# Mutating a minibinder against PqiC

Our target was the membrane integrity-associated transporter subunit PqiC, from Gemmatimonadota.

Target sequence: MQRTEAPHPRLAGLAIGVRRLQLASYLESTSIAVRRDPQEITLSEFHRWGEPLPGGISRAVAAYLTAGAPFRAVDVAPWPLREKYDYLIQLHVLHFEGVAPADPAAREGEAHLLANWEIIRQGDGAVLARGTTNYRKNGWRVGDYAGLVTLLDTGLHVLSNDLMASLEKLVAR

Starting binder: SYGLYFSIEGRKKDGSMKIFISRNGFLVELYDKGKLQAEYLDAEELLEYLKKNPKLLREYYSEELIEEIREVAEEQRRRRRRQ

Nothing here was measured at the bench; every structure and outcome is a computed prediction.

## D14G

Predicted affinity for our first mutant, D14G, was severely compromised. Binder residue D14 sat in a loop with no lasting target contact, yet with glycine there the binder could not be placed reliably. The contacts did not explain this, and we kept the starting design.

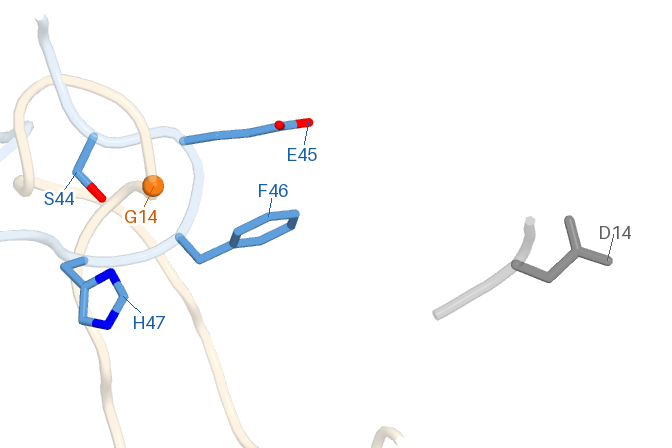
D14G is laid onto the earlier pose, with the old side chain gray, the new residue orange, and target S44, E45, F46 and H47 blue. Only one of the repeated predictions is pictured each time, with dashes for its possible hydrogen bonds; the text counts only contacts that most of the models share.

## E9D

Relative to the best design so far, E9D made a far poorer predicted binder. E9, on the binder's first strand, had formed a backbone hydrogen bond with target F46, and both packed against and salt-bridged target R48. With aspartate, no dependable complex emerged. The charge was the same, so the shorter reach may have been the problem.

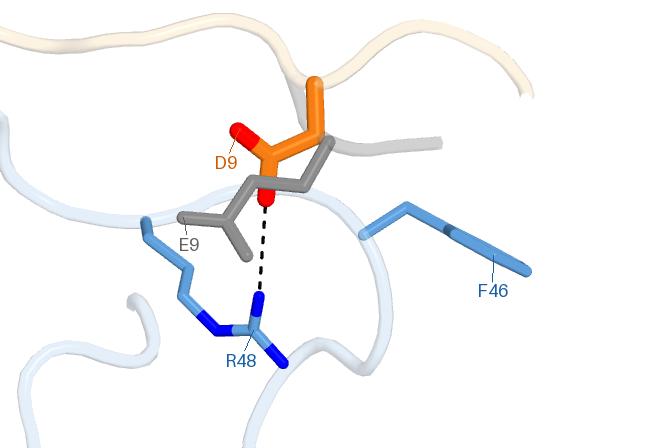
E9D is shown with target F46 and R48.

## I8V+R11M+R23Q+L65M

Introduced into the starting design, I8V+R11M+R23Q+L65M produced a loss in predicted binding. On the first strand, I8 had rested against target H47, whereas the smaller valine only grazed F46 and H47. R11M removed a positive charge near target R48, but R23Q cost a loop its salt bridge to target D153. In the third helix, M65 still leaned on target F46. The lost packing and salt bridge plausibly outweighed any relief from repulsion, though we could not separate them.

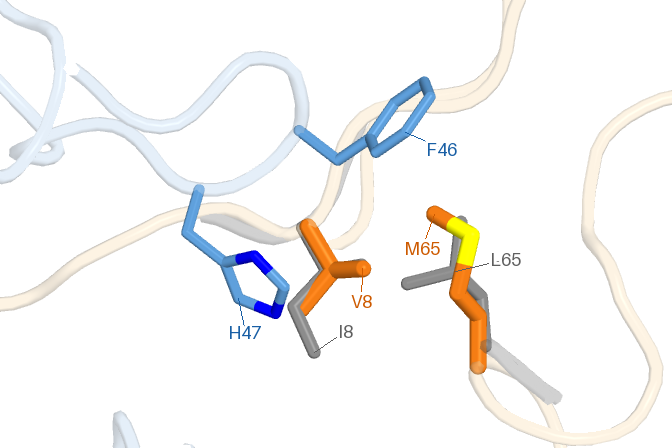
I8V and L65M appear beside target F46 and H47.

## L4K+I8L+E9R+R11L

With L4K+I8L+E9R+R11L, the binder was expected to bind far less avidly. The loop residue L4 had nestled among target W49, F96, V149, L152, D153 and L156, a mostly hydrophobic patch ill suited to lysine. E9R put a positive charge where glutamate had paired with target R48. Either could explain why no convincing pose remained, although the two new leucines on the first strand may have contributed.

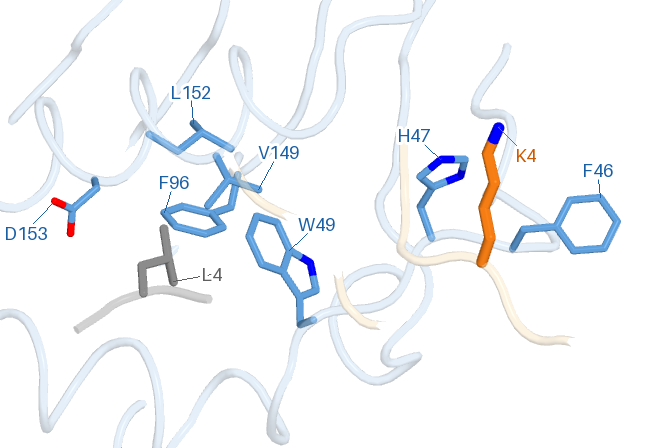
L4K is overlaid on the earlier pose, with target residues including W49, F96, V149 and L152.

## R80A

Predicted affinity for R80A was essentially unaltered. Neither arginine nor alanine at this third-helix position engaged the target steadily, and we stayed with the starting design.

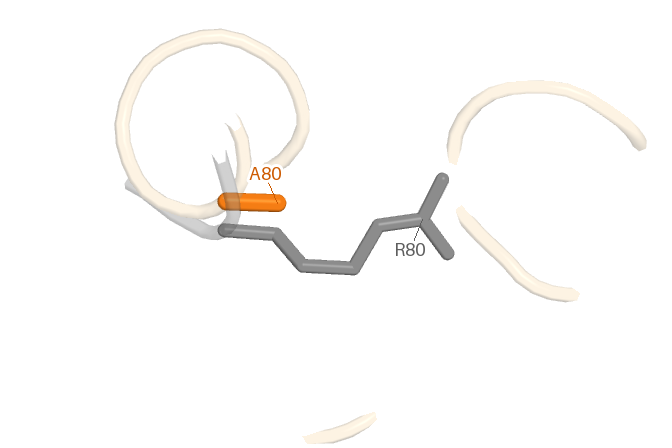
R80A is shown with no target residue near enough to draw.

## E9P

Compared with the best design so far, E9P gave a much poorer predicted binder, with no trustworthy pose. Proline lacks both the charge that paired with target R48 and the amide hydrogen used in strand pairing, so it may also have disturbed the backbone bond to target F46.

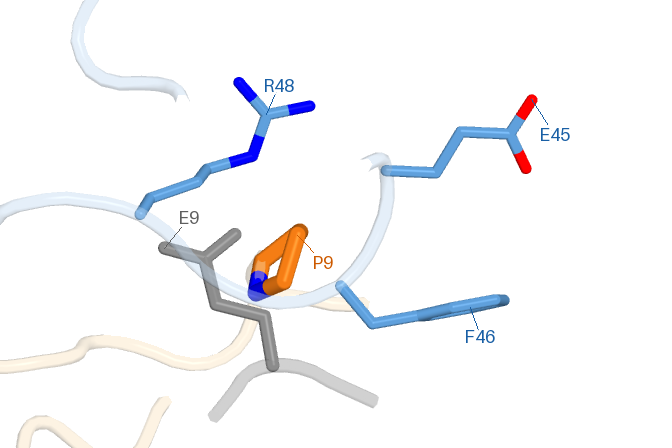
E9P is shown with target E45, F46 and R48.

## L4R+R11Q+F20L+L65S

Introducing L4R+R11Q+F20L+L65S produced a large loss in computed binding, and the binder's placement became uncertain. Again, a charge replaced the leucine in the hydrophobic patch. F20, which had covered target G50, and L65, which had touched target F46, both shrank, while R11Q neutralized a charge near target R48. Lost hydrophobic packing seemed a likely cause, but no single mutation could be blamed.

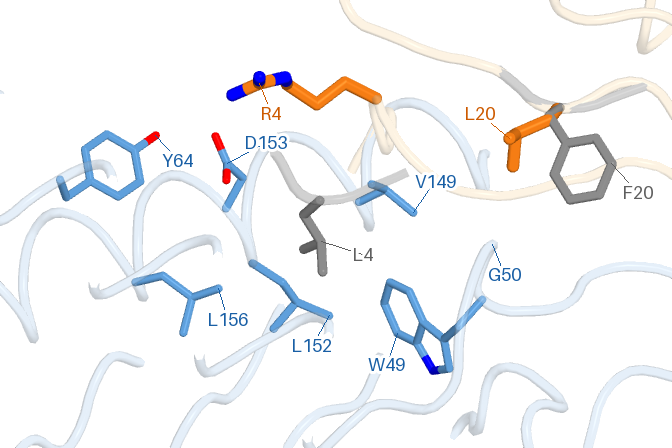
L4R and F20L are overlaid on the earlier pose, with target residues including W49, G50, V149 and L156.

## S7Y+S22T+G25D+R77Q

With S7Y+S22T+G25D+R77Q, the binder was predicted to hold the target much less tightly, and no reliable arrangement emerged. Only S7 had made steady contact, through a backbone hydrogen bond to target R48. Changing S22 and G25, on the second and third strands, might have strained the fold, but the contacts left the cause open.

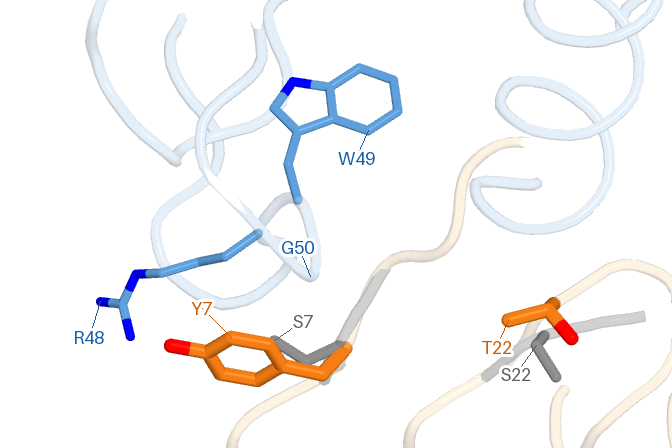
S7Y and S22T appear with target R48, W49 and G50.

## F20H

Modelled affinity for F20H fell sharply. On the second strand, F20 had lain against target G50, and histidine did not sustain that contact. Glycine leaves its backbone accessible to a flat, nonpolar ring, so the smaller, more polar histidine probably made a poor substitute.

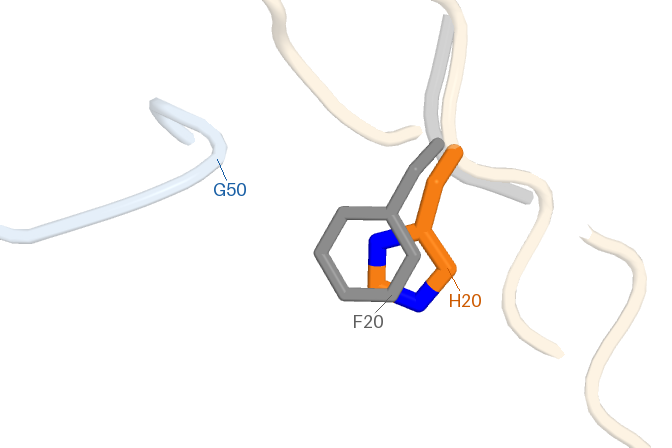
F20H is shown beside target G50.

## S1Q+S7V+A38P+P54E

Relative to the best design so far, S1Q+S7V+A38P+P54E made a roughly equivalent predicted binder. V7 kept the backbone bond to target R48 and added packing against it, while binder Y5 lost one hydrogen bond to the backbone of target G50. The other three positions had no steady contacts before or after. Gain and loss may have cancelled, and nothing was carried forward.

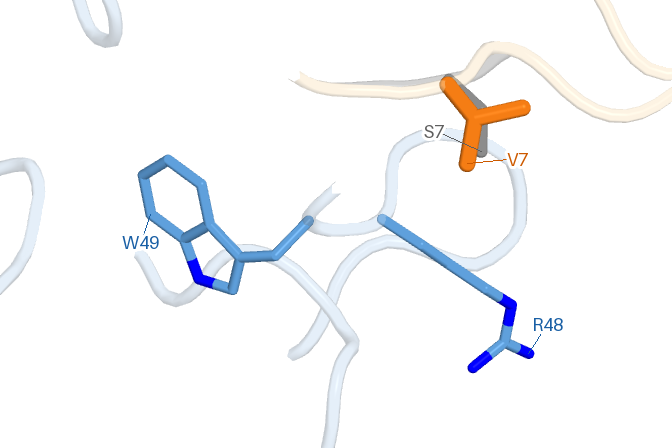
S7V is shown with target R48 and W49.

## L4V

Introduced into the starting design, L4V produced little net change in predicted binding. Valine kept target W49, F96, D153 and L156, gave up V149 and L152, and gained I57 and a backbone hydrogen bond to D153. The patch apparently accepted a smaller aliphatic side chain, but we retained leucine.

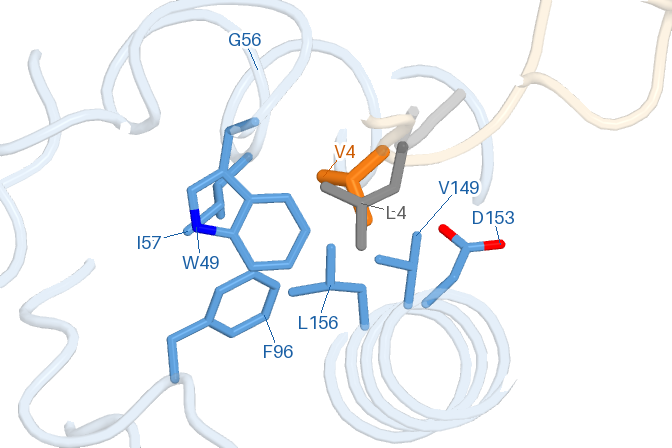
L4V is shown among target residues including W49, I57, F96, D153 and L156.

## L4M+F6L+F20Y+R23H

With L4M+F6L+F20Y+R23H, the binder was expected to bind far more weakly, and it could not be positioned with confidence. On the first strand, F6 had packed against target I32, Y145, A146 and V149, a surface leucine might fill less well. But the hydrophobic contact at position 4, the ring over target G50 and the partner of target D153 all changed too, so the cause remained unresolved.

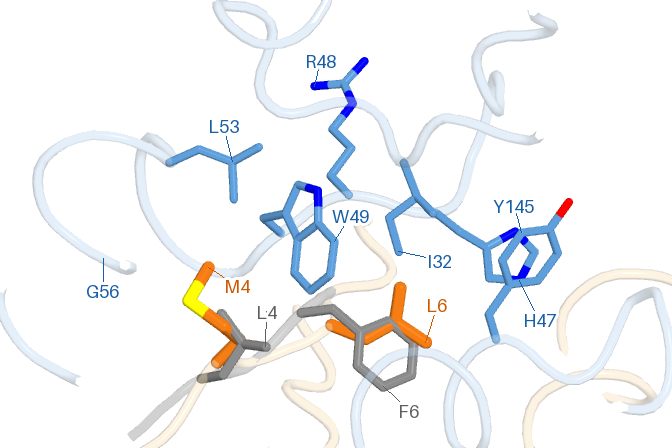
L4M and F6L appear with target residues including I32, W49 and Y145.

## L36E

Predicted affinity for L36E improved. Neither leucine nor glutamate at this fourth-strand position touched the target consistently, so the contacts offered no explanation. This mutant became the best design so far.

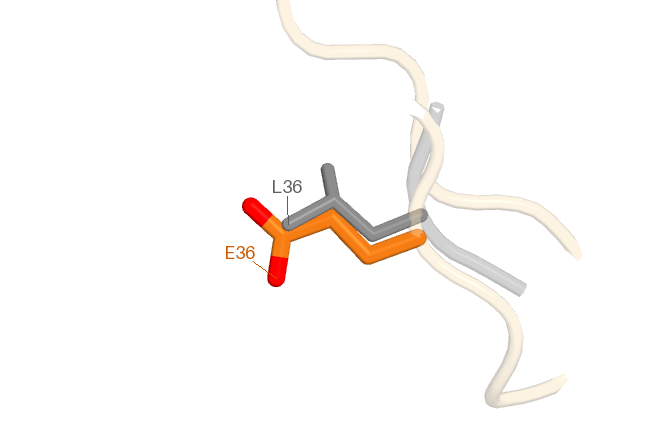
L36E is shown with no target residue within drawing distance.

## Y2N+S7Y+D14G+L27K

Relative to the L36E design, Y2N+S7Y+D14G+L27K made a better predicted binder, and we carried all four forward. Y7 preserved the backbone bond to target R48 and added packing against R48 and W49, whose flat groups suit an aromatic ring. N2, like Y2, only brushed target R59, and positions 14 and 27 still made no steady contact. Meanwhile, binder Y5 lost one hydrogen bond to target G50, and E9 stopped packing against target R48.

The tyrosine was a tempting explanation, but it was never tested alone. Recall, too, that S7Y and D14G had each appeared in much poorer mutants, so their effects probably depended on the surrounding sequence.

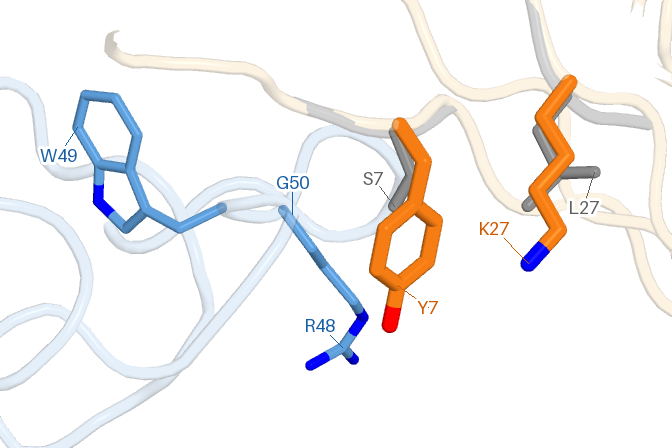
S7Y and L27K appear with target R48, W49 and G50.

## E9D in the new background

Introduced into the best design so far, E9D produced a large loss in predicted binding. E9 had still held its backbone bond to target F46 and its salt bridge to target R48, and aspartate again left no credible pose. That strengthened the inference that length mattered, and we kept glutamate.

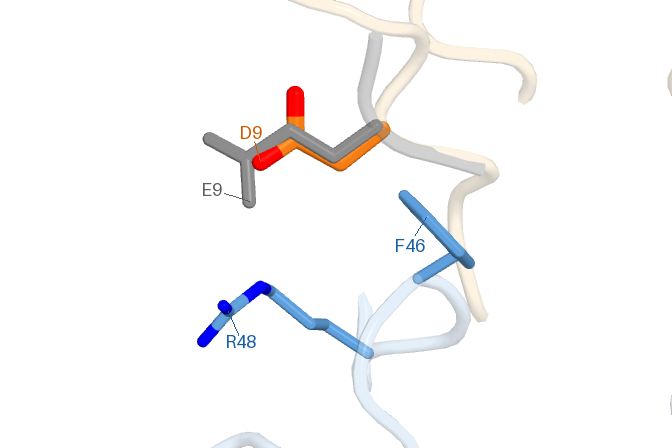
E9D is shown beside target F46 and R48.

## What the predictions favored

The best design overall carried Y2N+S7Y+D14G+L27K+L36E and was predicted to bind better than the start.

Final binder: SNGLYFYIEGRKKGGSMKIFISRNGFKVELYDKGKEQAEYLDAEELLEYLKKNPKLLREYYSEELIEEIREVAEEQRRRRRRQ

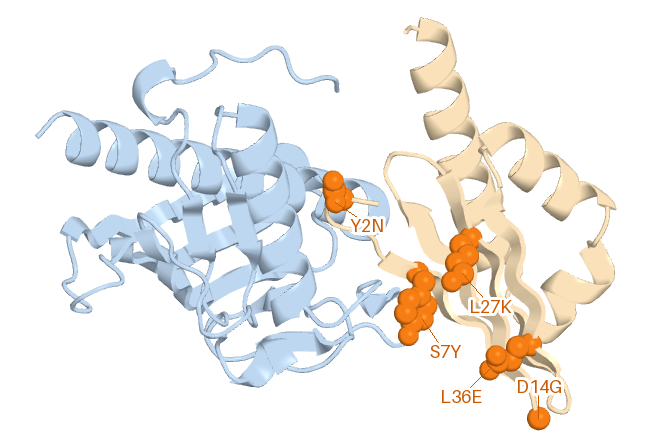
The final complex shows the target in pale blue and the binder in pale orange, with changed side chains as orange spheres.

So what did PqiC want? The predictions favored backbone pairing of binder residues 5, 7 and 9 with target G50, R48 and F46. The clearest side-chain preferences were glutamate at 9, reaching target R48, and phenylalanine at 20, covering target G50. Position 4 suited leucine or valine in the patch around target W49 and F96. Position 7 could take serine, valine or tyrosine, with tyrosine reaching both R48 and W49.

The best design also retained F6 against the target's hydrophobic surface around Y145, R23 paired with target D153, and I8, L65 and E68 around target F46 and H47, although none was tested alone.

The predictions argued against aspartate or proline at 9 and histidine at 20. Less directly, they also discouraged placing a positive charge at 4 or giving up the salt bridge at 23.